The target was a PIN domain-containing protein from Sulfolobaceae: MRKYILDANIIFQFFSGSPNVKKYLLNNDEKFVNAVNLSEFAYHYARKFGLRASSVKLNYLLTFINLVEIDKTLAEIASKIRLKYNLSLDDSFLIATAEVIEGIVVASDHELAERTAKDYNVEFIL

The starting design was an 87-residue minibinder: SALKNFIREFVRAGLEAEDATEDKIQILIRLVRRRYPQVNEKKLRRALREIYKKGNALLAAGETPLSSIVELMATGIYDAALYLAGQ

Folding the sequences together gives this model.
Amino acid sequence: MRKYILDANIIFQFFSGSPNVKKYLLNNDEKFVNAVNLSEFAYHYARKFGLRASSVKLNYLLTFINLVEIDKTLAEIASKIRLKYNLSLDDSFLIATAEVIEGIVVASDHELAERTAKDYNVEFIL
Amino acid sequence: SALKNFIREFVRAGLEAEDATEDKIQILIRLVRRRYPQVNEKKLRRALREIYKKGNALLAAGETPLSSIVELMATGIYDAALYLAGQ
Repeated sequence: MRKYILDANIIFQFFSGSPNVKKYLLNNDEKFVNAVNLSEFAYHYARKFGLRASSVKLNYLLTFINLVEIDKTLAEIASKIRLKYNLSLDDSFLIATAEVIEGIVVASDHELAERTAKDYNVEFIL
Repeated sequence: SALKNFIREFVRAGLEAEDATEDKIQILIRLVRRRYPQVNEKKLRRALREIYKKGNALLAAGETPLSSIVELMATGIYDAALYLAGQ
């Protein structure tokens, strides 16, 4: 059973009905999101549909997606990754999460996939 | 049980969310089959479609409290899972 690591854009695309993203989220493998990327999803969703709608989606999502909390270990790994690959804060935590839980990043960002795929398991989708 | 509690939480949150019923059914099939891998997926899907059809009709009618609809559905889903797991 594989462990998939999701970012905010992937979660947003799931609720937008993307067939490619639904293929990943509806399969039998485990799905994880860290608290940083979850916050980014909730923020972008709220900007488009309002805070109440965002809260409803977040609560629903967490009934079937595993939340990865931010602790000191994850923060230190994310800092090192950010330095090594010159990544944004959000992307550094995304990759750090994949390292900690030994998961596969689901990427829709071609540049992130290119910078990190040598060292991390990244599955690119469009 | 832990499984029934997960089903109840998922059903409640899902009814409040505007998400496709077939997506919810697919997620539930995965949750049930993680606990009971022997459950026939087609039979489970058929049972879940009937339970959601009835639950959505009750929700649309507006005469049944949400908590009662959730409990009815969660119990039905859990019982269907146990029945199919025993076959």

The site combined a largely nonpolar helical patch (target L26, Y60, T63 and F64), flanked by K22 and K57, with a polar loop at N27, N28 and D29. The binder met it with helices 1 and 2 and the loop between them. All structures and outcomes here were computed rather than measured. Each variant was made from the working design, meaning the best so far, and compared with it.

## Variant 1: I27V

Binder I27, in helix 2, lay against target L26 and F64. Introducing I27V was predicted to weaken binding. No reliable pose emerged, but valine is one carbon smaller and probably filled the nonpolar patch less well.

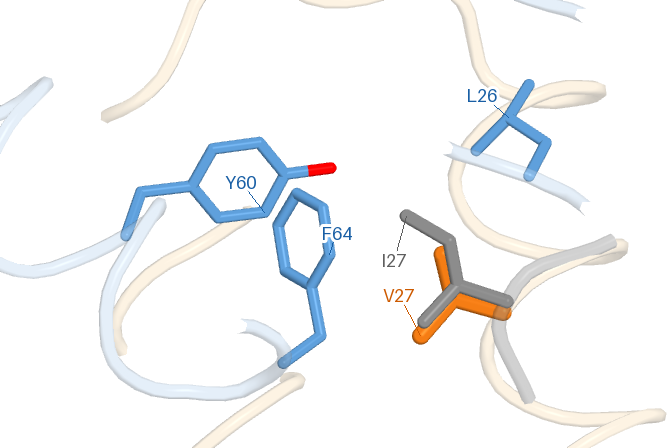
I27V is shown with the old side chain gray, the new one orange, and target L26, Y60 and F64 blue. These views use one predicted model apiece and draw its polar contacts as dashes; a bond that most other predictions lack is treated as absent in the text.

## Variant 2: E18W

E18, in the binder's loop, had no consistent contact with the target. The computed effect of E18W was a decrease in binding. The variant could not be placed with confidence, and the contacts offered no explanation.

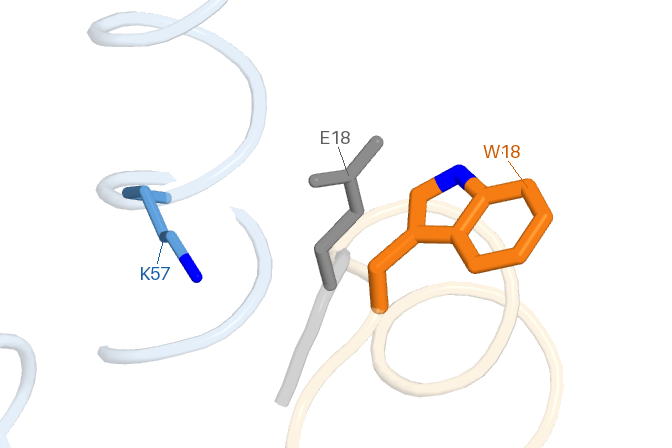
E18W is shown with target K57.

## Variant 3: D19F

Binder D19, in the same loop, rested on target Y60 and hydrogen-bonded to it. Modeling suggested that D19F loosened binding greatly. The pose was uncertain; a bulky nonpolar ring may have fitted poorly beside Y60.

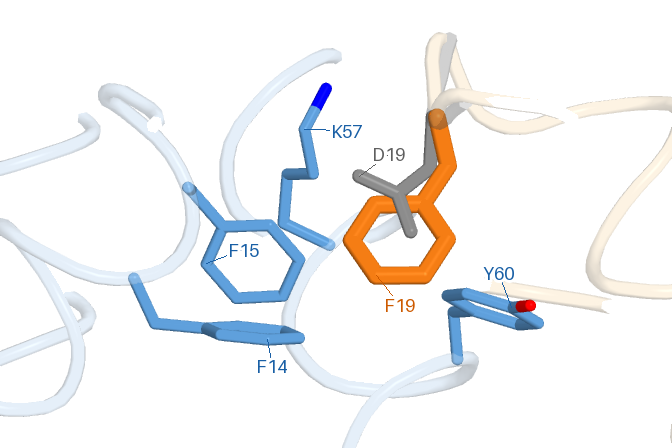
D19F is shown with target F14, F15, K57 and Y60.

## Variant 4: A20D

Binder A20, another loop residue, made no lasting contact with the target. In the prediction, A20D seemed to help a great deal, and it entered the working design. D20 made no lasting contact either, so any explanation is tentative: aspartate may have stabilized the start of helix 2 or complemented the site's lysines from a distance.

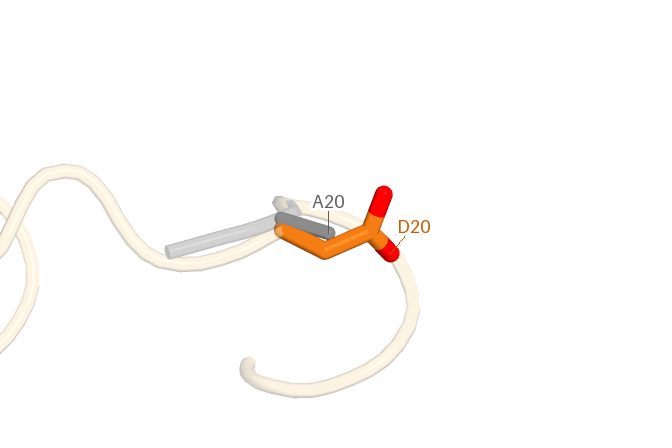
A20D is shown with no target residue near enough to draw.

## Variant 5: F10V+D23F

Binder F10, in helix 1, touched target Y60, T63 and F64, while D23, in helix 2, touched target L26 and formed a salt bridge with K22. Adding F10V+D23F was expected to make binding much weaker. No dependable pose was found. Losing aromatic packing or losing the charge pair could have been responsible, and this variant could not separate the two.

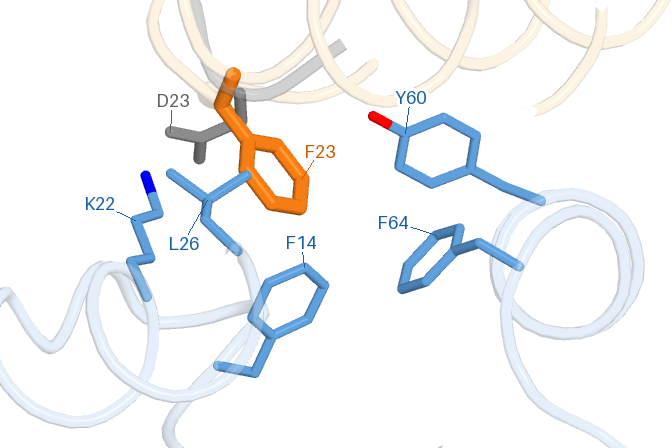
D23F is shown with target F14, K22, L26, Y60 and F64.

## Variant 6: A17D

Binder A17, in helix 1, sat against target Y60 and made a backbone hydrogen bond to K57. For A17D, predicted binding fell sharply. The complex was too uncertain to read, but pressing a carboxylate against an aromatic ring would plausibly cost it favorable contact with water.

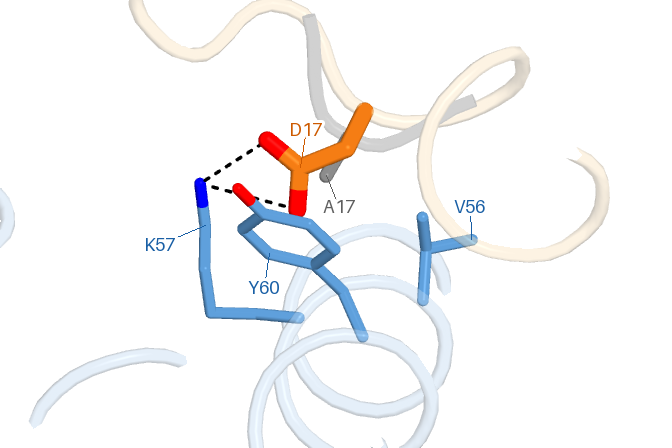
A17D is shown with target V56, K57 and Y60.

## Variant 7: I27T

Binder I27 still met target L26 and F64. The calculation indicated that I27T loosened binding severely, and it gave no trustworthy pose. Threonine is about valine's size but carries a hydroxyl, so polarity probably added to the cost of a smaller side chain.

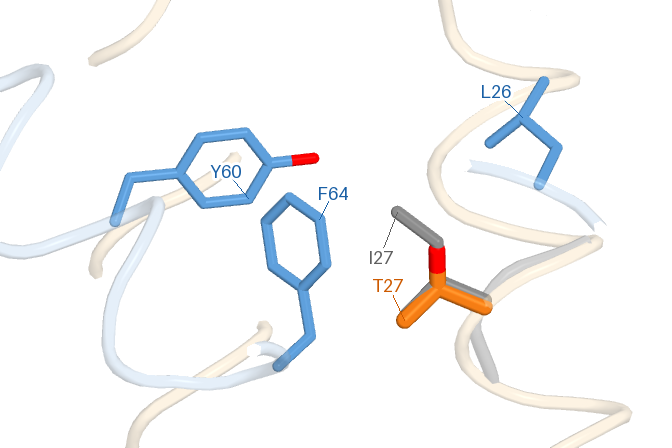
I27T, laid onto the earlier design's pose, is shown with target L26, Y60 and F64.

## Variant 8: A17L+R30F

Binder A17 contacted target K57 and Y60. Binder R30, in helix 2, hydrogen-bonded to the backbone of target L25 and N27, touched N27 and N28, and lay near the similarly charged K31. A17L+R30F appeared to hurt predicted binding badly.

L17 touched target V56, K57 and Y60, and F30 touched L26, N27 and N28, but both positions lost their hydrogen bonds. Binder E16 gained contact with target V56, while D19 lost its hold on target Y60 and D23 its packing against K22. The new side chains may have shifted the binder, though neither could be blamed alone.

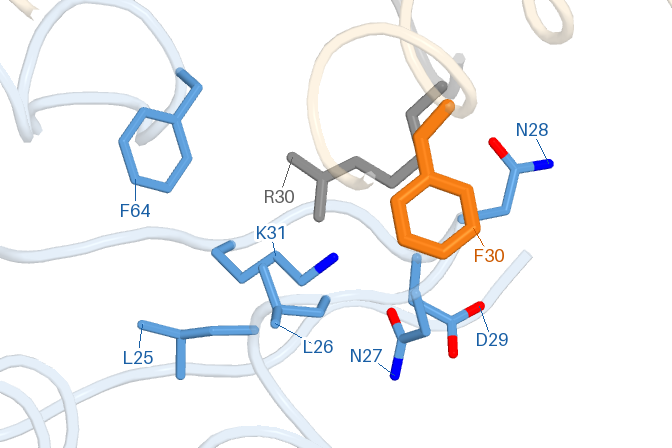
R30F is shown with target L25, L26, N27, N28, D29, K31 and F64.

## Variant 9: D19E

In the working design, D19 retained its packing and hydrogen bond with target Y60. Adding D19E was predicted to leave binding about the same, and it was not kept. The longer E19 touched target F15 and Y60 and formed a salt bridge with K57, and binder K24 settled against Y60. These gains may simply have offset the lost hydrogen bond.

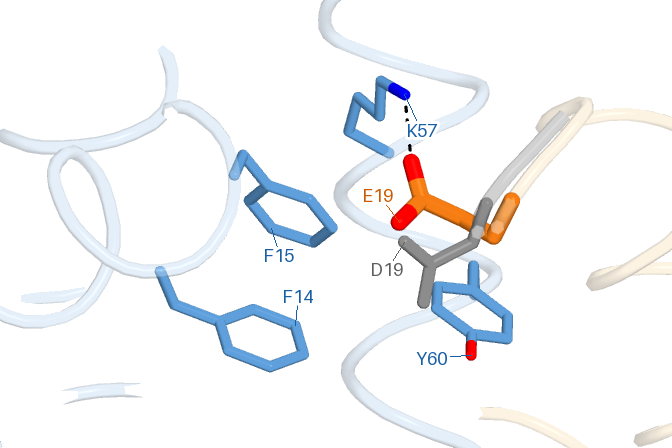
D19E is shown with target F14, F15, K57 and Y60.

## Variant 10: D19L

D19L replaced that same binder aspartate beside target Y60 with leucine. The computed result was a large drop in binding, with no convincing pose. Together with phenylalanine and glutamate, this suggested that the position tolerated extra length but not nonpolar bulk.

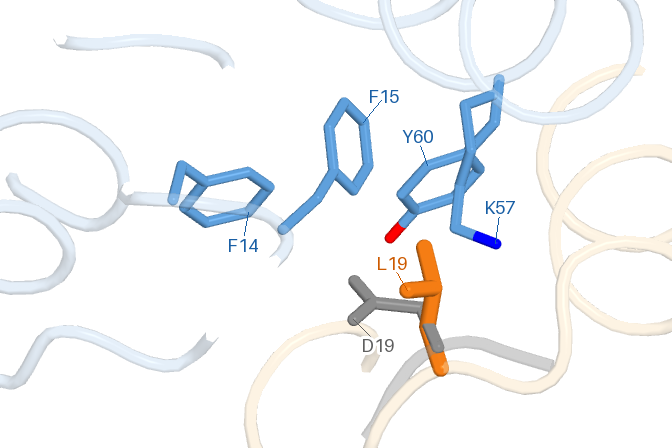
D19L is shown with target F14, F15, K57 and Y60.

## Variant 11: E16R

Binder E16, in helix 1, only grazed target V56. The modeled complex suggested that E16R loosened binding. R16 also just brushed V56, and binder D20 gained a salt bridge with target K22, so the contacts did not explain the loss. Added positive charge may have been unfavorable near the target's lysines.

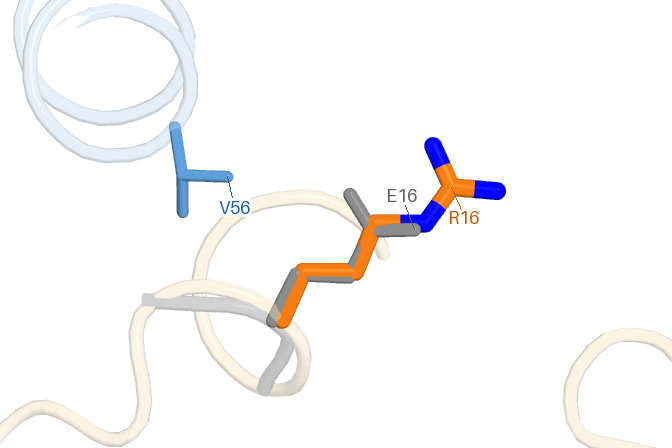
E16R is shown with target V56.

## Variant 12: R34A

Binder R34, in helix 2, hydrogen-bonded to the backbone of target N28 and D29. R34A seemed to hurt binding in the model. A34 made no persistent contact, and the missing hydrogen bonds were the likely cost.

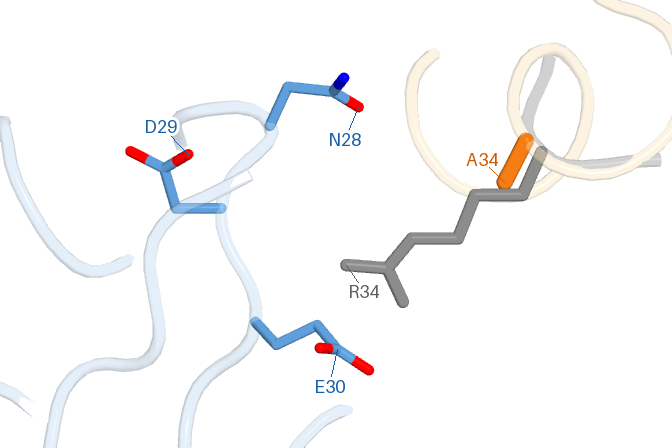
R34A is shown with target N28, D29 and E30.

## Variant 13: G86A

Binder G86, in helix 4, had no regular partner on the target. With G86A, binding was expected to be little different, and the substitution was not carried forward. A86 also stayed out of the interface, which probably explained the indifference.

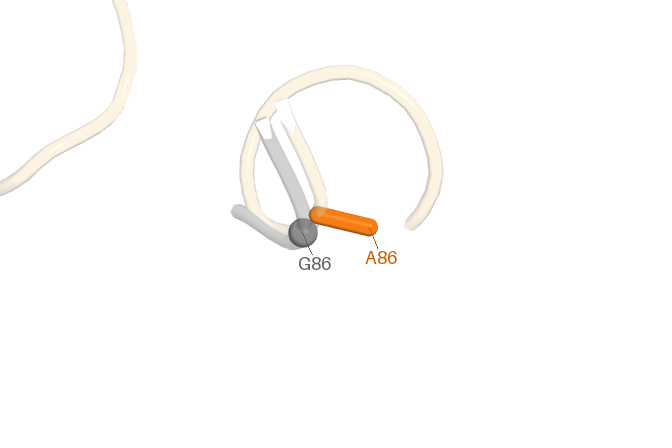
G86A is shown with no target residue near enough to draw.

## Variant 14: R30N

Binder R30 still bonded to the backbone of target L25 and N27, close to K31. The predicted change for R30N was an increase in binding, and it joined A20D in the working design. N30 hydrogen-bonded to the backbone of target L26 and N27 and touched N28. The neutral amide probably preserved backbone recognition while relieving repulsion from K31.

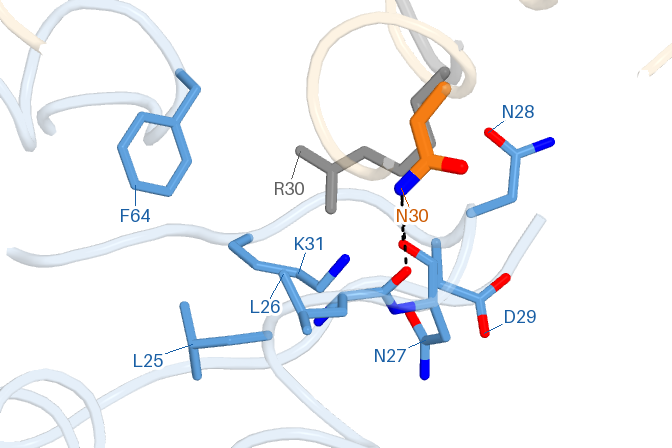
R30N is shown with target L25, L26, N27, N28, D29, K31 and F64.

## Variant 15: D19E+K24M

Binder D19 hydrogen-bonded to target Y60, which K24, in helix 2, only skimmed. Modeling suggested that D19E+K24M left binding essentially unchanged, so neither was kept. E19 again touched target F15 and Y60 and paired with K57, while M24 lay against Y60. As before, new contacts may only have balanced the lost hydrogen bond.

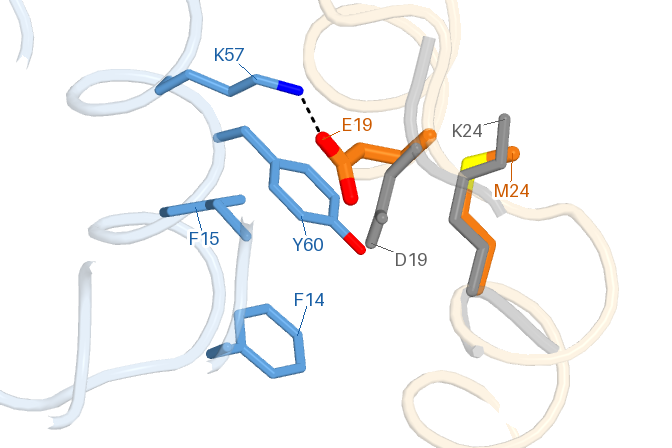
D19E+K24M is shown with target F14, F15, K57 and Y60.

## Variant 16: D19A+L31F

Binder D19 remained bonded to target Y60, whereas L31, in helix 2, had no stable target contact. D19A+L31F appeared to help predicted binding greatly, and both substitutions were kept.

A19 touched Y60 without the hydrogen bond, and F31 stayed off the target. Binder A17 gained packing against target V56 and K57, and K24 against Y60, while F10 lost contact with target T63. A small residue at 19 may have let the loop settle closer, or F31 may have adjusted the binder's own packing; neither was tested alone.

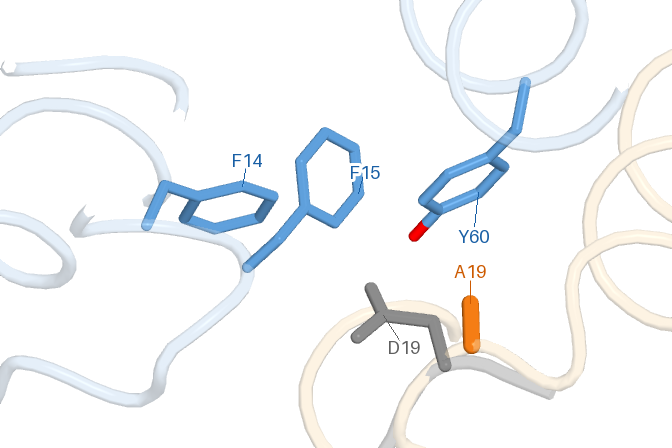
D19A is shown with target F14, F15 and Y60.

## The final design

The best design overall carried D19A+A20D+R30N+L31F. It had a confidently modeled interface and was predicted to bind far better than the start.

Its sequence was: SALKNFIREFVRAGLEAEADTEDKIQILINFVRRRYPQVNEKKLRRALREIYKKGNALLAAGETPLSSIVELMATGIYDAALYLAGQ

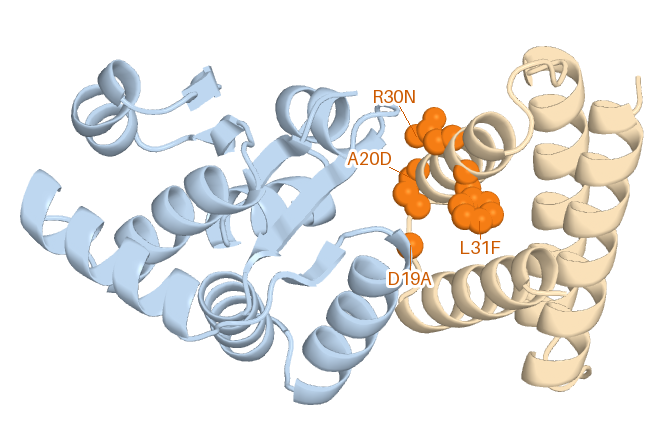
The final complex is shown with the target pale blue, the binder pale orange, and side chains that differ from the start as orange spheres.

The predictions favored a close nonpolar fit over target L26, Y60 and F64, supplied by binder F10 and I27 and the small A13, A17 and A19. Around that patch, they favored polar partners: D23 for target K22, and hydrogen-bond donors for the target loop's backbone, with neutral asparagine at 30 and arginine at 34. Aspartate at 20 was favored without direct contact. Support for F10 and D23, and for A19 and F31, came only from paired substitutions, and A13 was never varied.

The predictions argued against a smaller or polar residue at binder position 27, nonpolar bulk at 18 or 19, aspartate at 17, arginine at 16, and trimming 34 to alanine.